# Substitutions in a nanobody directed at a PTS EIIB type-4 domain

The target is a PTS EIIB type-4 domain-containing protein from Bacillota.

Target sequence: MSTKIKLARIDKRLLHATVALNWNQFIDADNVLIVDPDYVNDPFIADVMQLCLPKTMKVKIFSIEQFLEYINEGRNIKAMVIFPNLSVACDAVKAGFRTKEIQMPYPASRMMIKSLSDYFSEEDIEKIRYIQSQGIRMFFQTAPFDNKDYSIFKK

Starting nanobody, numbered sequentially along the chain: QVQLQESGGGLVQAGGSLRLSCAASGYDFPFDLMGWYRQAPGKEREFVAAIAIGGITIYADSVKGRFTISRDNAKNTVYLQMNSLKPEDTAVYYCAANDRERKPRTYWGQGTQVTVSS

Co-folded model of the target and the binder:
């Protein structure tokens, strides 16, 4: 028995409950694993998240080390994994996290983006390239009904 | 420096009402999330209510229907209207506030005492 990663998403919203509820209709997860070193010992965010979700969905906030330990213990869970930003996602991958793909929503200004540098800093592009170098595909998908958009990440 | 200051606590008879306020200072933006916790003597601090900047409210089951949370973004203040108070509501009430994007931590007030006599 092992953890199944049903969704891995970078999303900066503070209250991930809305993300979890909208996406769970499509991915059927039973656990929301939030990897957020800033809030790992903060009960306020965790309590609000848990109260916004059905009792059948468990929410936990982790440091990167706690997250890796949790998913590597052979737990029989279906997980939605949420990172607050590229930096935490990249650090998790550097520490050994592996999955098929990681998504993120489109930028707020959905203008024509022809390359990563139109939106991402050089530092963020390095993080994206590192994640990709570990065999993890990256794509934009804001909502579950949207198509997966890999195009800019292939360049 | 961000500071949260609670007010409005006091002594009230069972069945009565109180309105708590919590004003933030040292912060020029509305918080993404504001809320209230309480702690009775010898017990763990427990969640009471929260309100997001967009107005969505969340309540602990023990206070639903009796307590109402609201906020004034211009004053950076959160309120807790407490009706039909019971002796079990006796606690120190703490304000909490968070804005992940600008200040990625939760700020806590020092608390205000609410005592409900039977």

All structures and effects are computed rather than measured, each effect reflecting how a predicted interface scores.

## Step 1: P104L+T106N

The CDR3 pair P104L+T106N ranks lower than the starting design, which remains the incumbent. Binder Thr106 hydrogen-bonds to target Asp42 and rests against target Phe44, whereas asparagine only grazes that area. Position 104 is marginal as either proline or leucine, so losing the threonine contacts is the likelier cause.

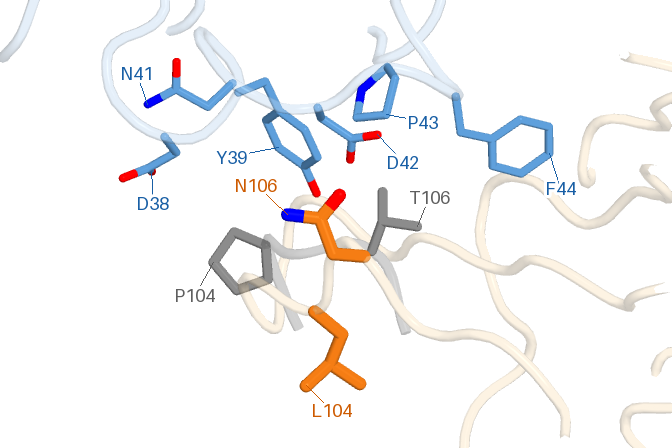
P104L+T106N near target Tyr39, Asp42 and Phe44, with old side chains in gray, new ones in orange and target residues in blue. Only one of the repeated predictions is pictured each time, with dashes for its possible hydrogen bonds; the description keeps to bonds found in a majority of the models.

## Step 2: L33I+G35L

L33I+G35L, in CDR1, is expected to give a much weaker binder. In the incumbent, Leu33 lies against target Leu15, Phe44 and Val48, and binder Gly35 sits at the edge of the Phe44 ring. The variant cannot be placed reliably, so crowding around that ring is only an inference.

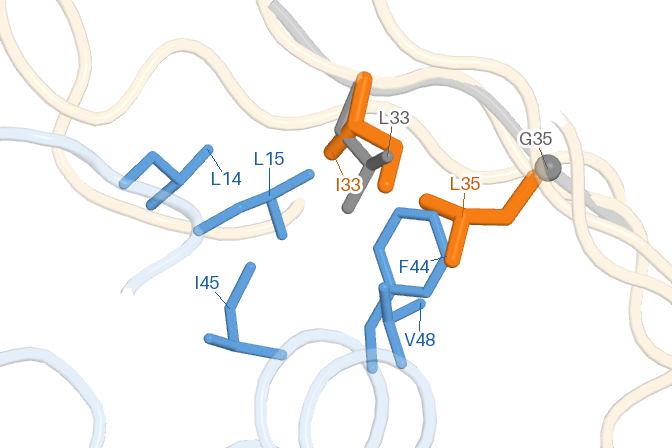
L33I+G35L overlaid on the incumbent's pose, beside target Leu15, Phe44 and Val48.

## Step 3: G35H+T106K

G35H+T106K is far inferior by the score, and its binding geometry is uncertain. Both positions, in CDR1 and CDR3 respectively, adjoin target Phe44. Lysine could in principle pair with target Asp42, but two larger side chains may not fit here.

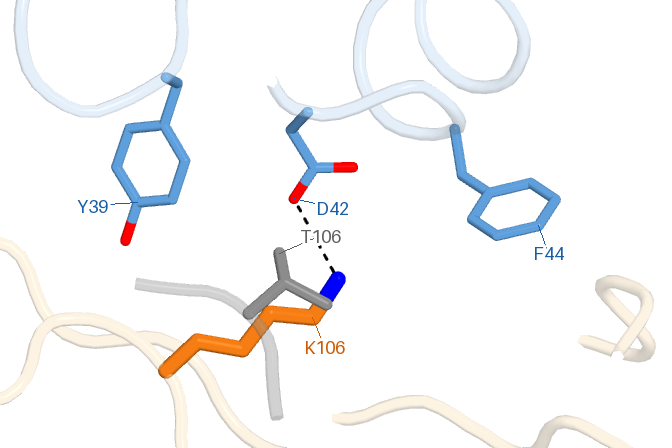
T106K with target Tyr39, Asp42 and Phe44.

## Step 4: L33F+T106H

The modelled interface deteriorates sharply with L33F+T106H, and no dependable arrangement emerges. Rigid rings replace two binder side chains that touch target Phe44, possibly spoiling both that fit and the hydrogen bond to target Asp42.

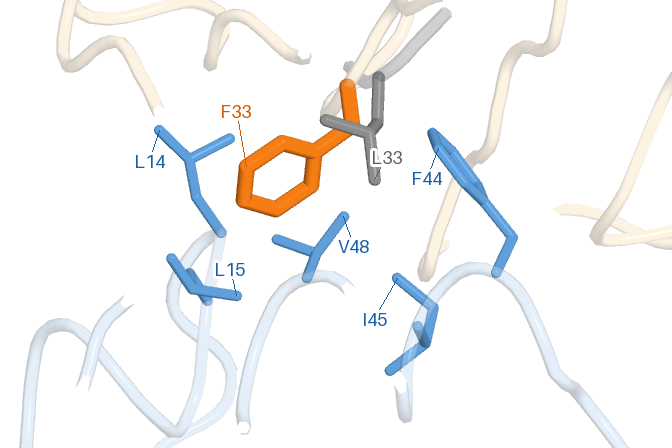
L33F among target Leu15, Phe44 and Val48.

## Step 5: M34E+P104R

M34E+P104R ranks about level with the incumbent and is not kept. In CDR3, Arg104 forms salt bridges with target Asp36 and Asp38 and leans on target Tyr39, where proline makes little contact. CDR1 position 34 only brushes target Phe44 either way. Because this position usually faces the nanobody core, a glutamate there may offset a gain from arginine.

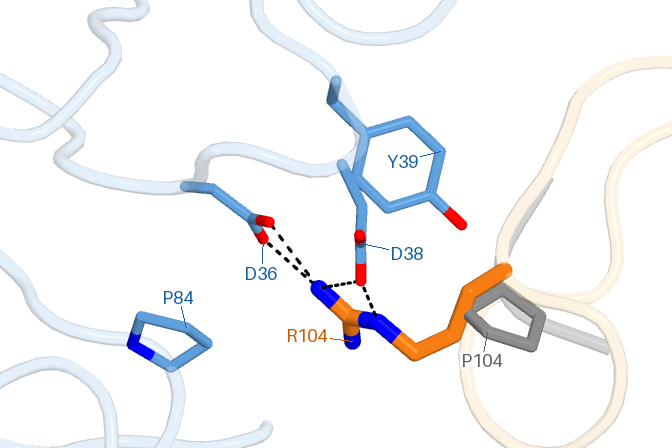
P104R with target Asp36, Asp38 and Tyr39.

## Step 6: A52W+R100L

A52W+R100L is expected to give a stronger binder and becomes the incumbent. In CDR2, Ala52 scarcely reaches target Leu15, while tryptophan spreads over target His16, Val48 and Met49. In CDR3, Leu100 lies against target Arg13 and Leu14, giving up arginine's salt bridge to target Asp36. Binder Lys103 takes over that bridge, and binder Asp32 pairs with target Arg13. Covering more nonpolar surface plausibly helps, although neither substitution is tested alone.

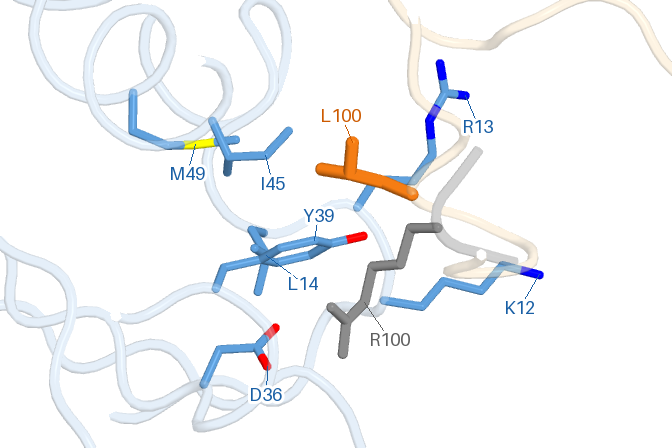
R100L with target Arg13, Leu14, Asp36 and Tyr39.

## Step 7: N98R+T106I

N98R+T106I, in CDR3, ranks far below the new incumbent. Binder Asn98 touches target Tyr39 and Ile45; arginine keeps both, hydrogen-bonds to the tyrosine and forms a salt bridge with target Asp42. Binder Ile106 stays against target Phe44 but cannot hydrogen-bond to Asp42. That loss, together with lost salt bridges to target Arg13 and Asp36, may outweigh the new contacts.

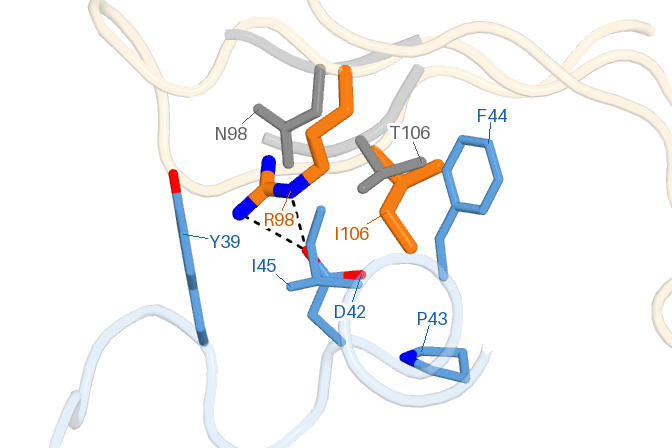
N98R+T106I with target Tyr39, Asp42, Phe44 and Ile45.

## Step 8: L33W+T106N

L33W+T106N is expected to hurt considerably, and the prediction settles on no clear binding mode. Tryptophan may be too large for leucine's place against target Phe44 and Val48. The asparagine may also forfeit the hydrogen bond to target Asp42, as in step 1.

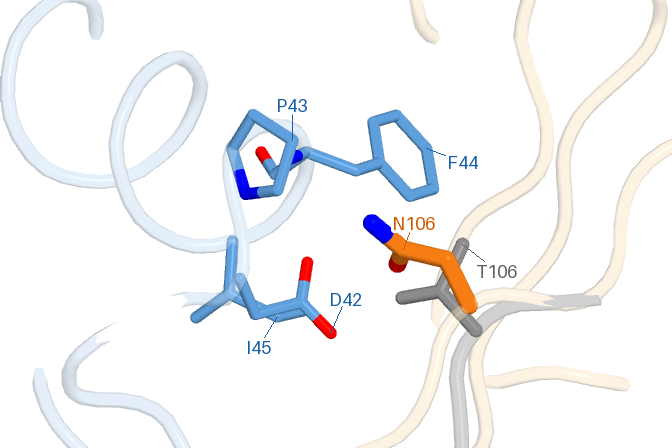
T106N superimposed on the incumbent's pose, near target Asp42, Pro43 and Phe44.

## Step 9: I56L+E101Y

I56L+E101Y is inferior by the score. Ile56 in CDR2 touches target Ala17, and Glu101 in CDR3 forms a salt bridge with target Lys12. Neither replacement holds a lasting contact, and the bridges to target Arg13 and Asp36 also disappear. Reduced charge pairing is a reasonable explanation, though the changed shape at 56 may contribute.

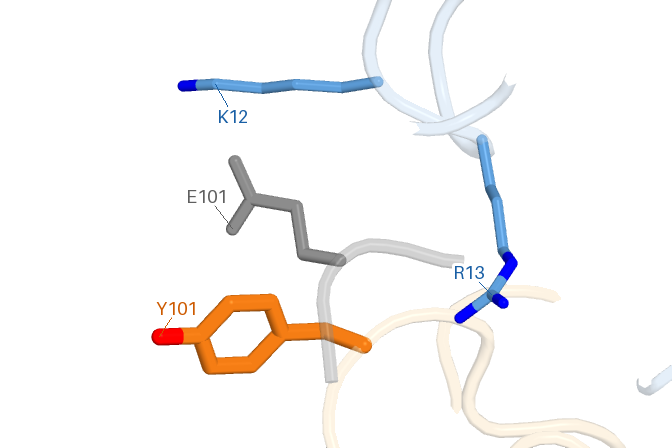
E101Y with target Lys12 and Arg13.

## Step 10: G35I+L100Y

With G35I+L100Y the design ranks much lower and has no trustworthy placement. Tyrosine replaces a CDR3 leucine that contacts target Arg13 and Leu14. Since position 100 also accommodates a long arginine, suspicion falls more on the added bulk at 35, beside target Phe44.

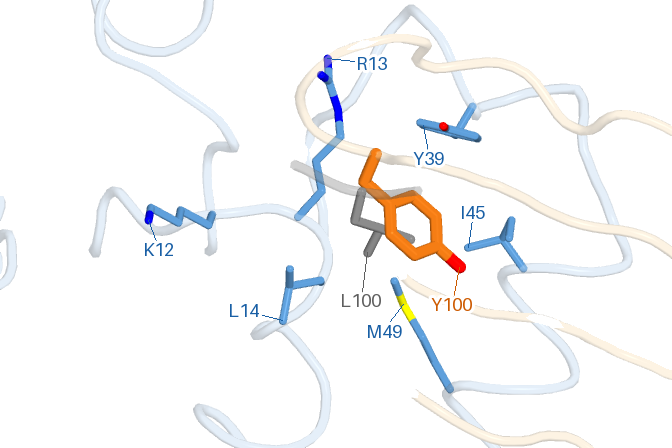
L100Y with target Arg13, Leu14 and Tyr39.

## Step 11: D32Y+W52A

A weaker binder is expected from D32Y+W52A. Returning CDR2 position 52 to alanine removes its contacts with target His16, Val48 and Met49. In CDR1, Tyr32 trades the salt bridge to target Arg13 for contact with target Leu14. The result fits a useful role for the tryptophan, but either loss could be responsible.

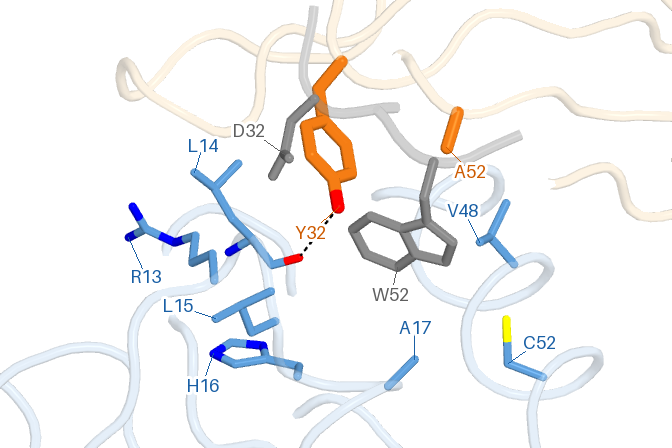
D32Y+W52A with target Arg13, Leu14, His16 and Val48.

## Step 12: D32S+N98H

The modelled interface deteriorates with D32S+N98H. Binder His98 adds a hydrogen bond to target Tyr39 and contact with target Phe44. Uncharged Ser32 in CDR1, however, loses the bridge to target Arg13 and only skims target His16, while binder Lys103 loses its bridge to target Asp36. The gains apparently do not repay these losses.

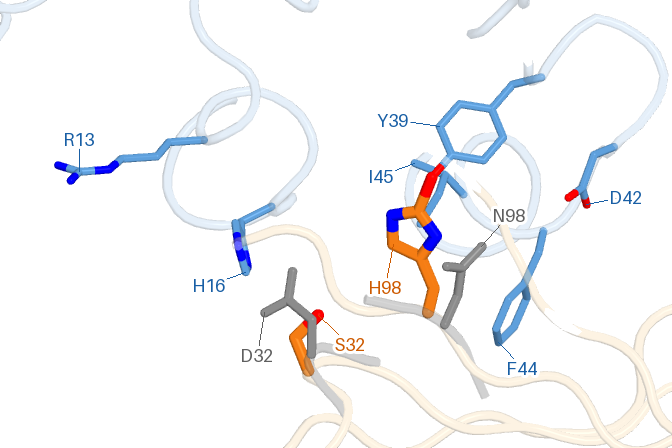
D32S+N98H with target Arg13, His16, Tyr39 and Phe44.

## Step 13: L33Y+A50D

L33Y+A50D ranks far lower, leaving the nanobody's position unresolved. Leu33 in CDR1 and Ala50 in CDR2 both line the space around target Phe44. A larger ring and a carboxylate that is costly to bury probably suit this nonpolar site poorly.

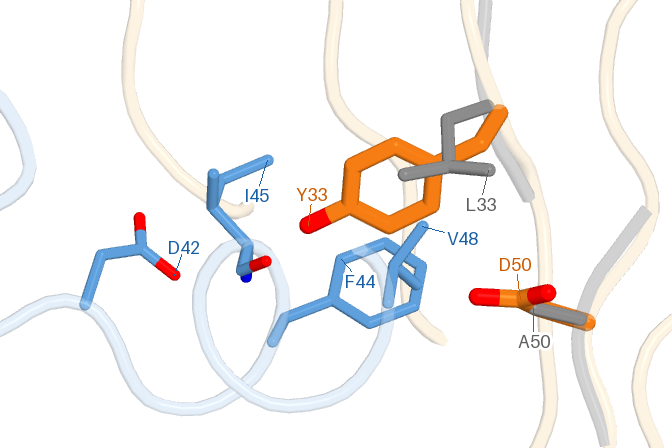
L33Y+A50D overlaid on the incumbent's pose, around target Phe44 and Val48.

## Step 14: A50R+A96P

A50R+A96P is expected to hurt greatly and yields no reliable complex. The two alanines, in CDR2 and CDR3, sit against target Phe44. Arginine brings bulk and charge, and proline removes a backbone hydrogen-bond donor; either could distort the pocket for that ring.

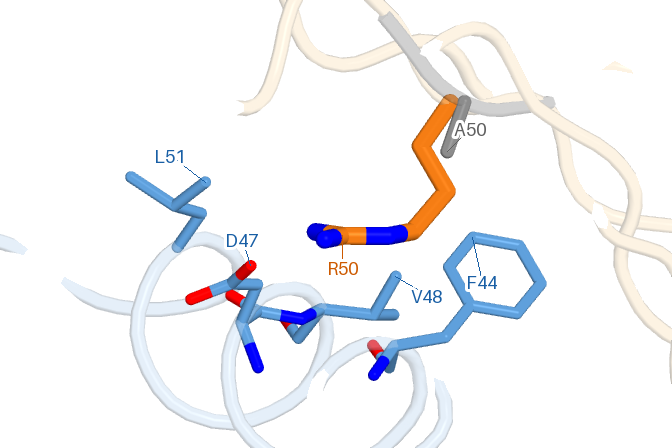
A50R superimposed on the incumbent's pose, near target Phe44, Asp47, Val48 and Leu51.

## Step 15: P30S+P104R

P30S+P104R is superior by the score, and both substitutions are carried forward. Unlike the proline, binder Arg104 engages the target, bridging to its Asp36 and Asp38 and lying against its Tyr39. Binder Lys103 gives up its contacts with those aspartates. CDR1 position 30 has no persistent contact before or after.

Arginine suits this acidic patch, yet it brings no net gain in step 5. The difference could come from omitting M34E, from the changes kept in step 6, or from an indirect effect of binder Ser30.

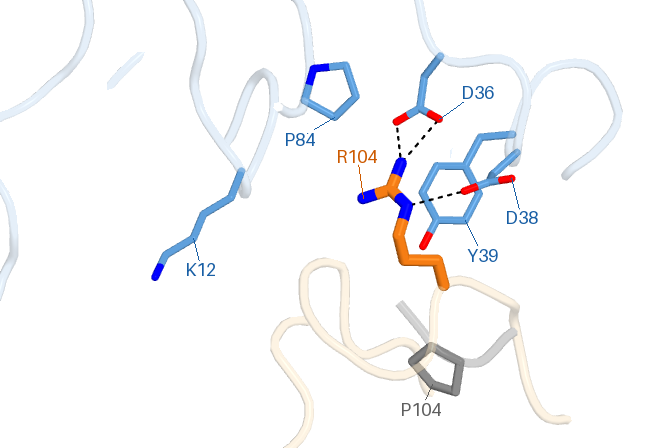
P104R with target Lys12, Asp36, Asp38 and Tyr39.

## Step 16: W52S+R104P

The W52S+R104P variant is expected to be a far weaker binder than the incumbent. Serine in CDR2 loses tryptophan's contacts with target His16, Val48 and Met49. Proline in CDR3 still touches target Tyr39 but cannot pair with the neighboring aspartates. Contacts with target Lys12, Phe44 and Lys55 are lost elsewhere. Weakening two separate parts of the interface together may explain the size of the drop.

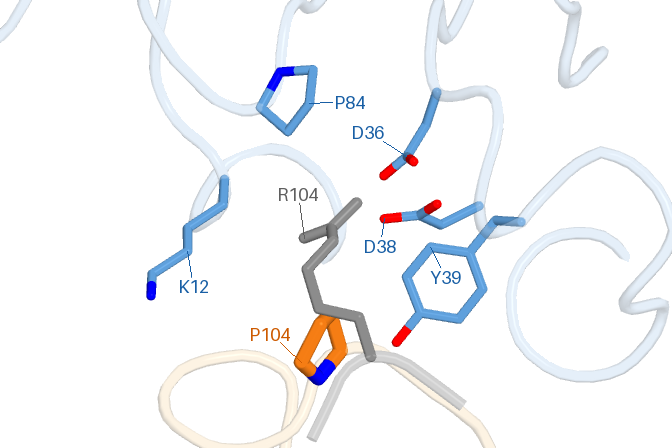
R104P with target Asp36, Asp38 and Tyr39.

## Step 17: L33M+N98F

L33M+N98F is markedly inferior by the score. Binder Met33 preserves leucine's contacts with target Phe44 and Val48. Binder Phe98 still touches target Phe44 and Ile45 but loses asparagine's hydrogen bond and packing with target Tyr39. The CDR3 backbone gains hydrogen bonds to that tyrosine, so the contacts do not fully explain so large a fall.

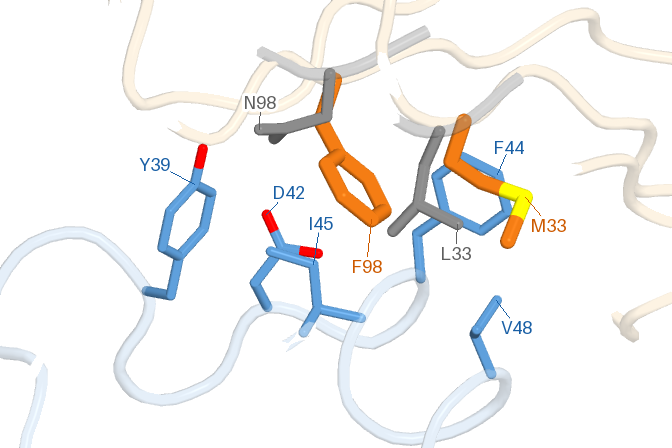
L33M+N98F with target Tyr39, Phe44, Ile45 and Val48.

## Step 18: D32E+D99S

The modelled interface improves with D32E+D99S, which becomes the incumbent. In CDR1, Glu32 rests against target Arg13 without the salt bridge that aspartate makes. In CDR3, Asp99 hardly reaches target Tyr39, and serine has no consistent partner. These contacts do not account for the improvement.

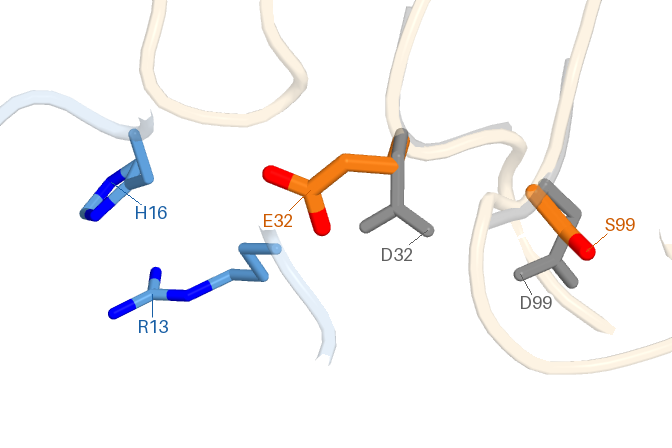
D32E+D99S with target Arg13 and His16.

## Final design

The best design overall comes from step 18 and ranks far higher than the start. It carries P30S+D32E+A52W+D99S+R100L+P104R.

Final sequence: QVQLQESGGGLVQAGGSLRLSCAASGYDFSFELMGWYRQAPGKEREFVAAIWIGGITIYADSVKGRFTISRDNAKNTVYLQMNSLKPEDTAVYYCAANSLERKRRTYWGQGTQVTVSS

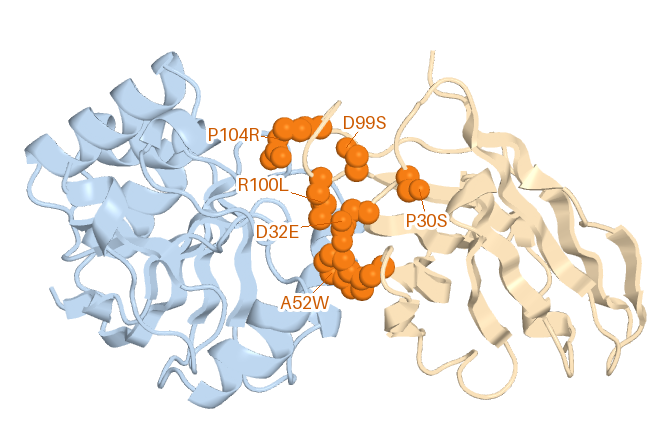
The whole final complex, with the target in pale blue, the binder in pale orange and side chains that differ from the start as orange spheres.

## What this target wants from a binder

The predictions favor a close fit around target Phe44, supplied by binder Leu33, Ala50 and Ala96 with framework Tyr37 and Trp108, and with Gly35 apparently leaving room. Binder Tyr37 also hydrogen-bonds to the target's Asp47 and Pro43 backbone. Compact polar side chains are favored at the rim, where binder Asn98 and Thr106 hydrogen-bond to target Tyr39 and Asp42, respectively.

The higher-ranking designs extend this nonpolar contact with a large aromatic residue: binder Trp52 ultimately covers target Leu15, His16, Val48, Met49 and Cys52. Binder Phe47, Ile56, Ile58 and Leu100 add further hydrophobic packing. Around the edge, the predictions favor complementary charge, with binder Arg104 facing target Asp36 and Asp38, binder Glu101 facing target Lys12, and an acidic residue at binder position 32 beside target Arg13.

Because every substitution comes in a pair, preferences at single positions remain inferences. With that limit, the predictions argue against enlarging binder Gly35 or Asn98, replacing Leu33 or Thr106, placing charge at 50 or proline at 96, shrinking Trp52, and removing the charged side chains at 32, 101 and 104.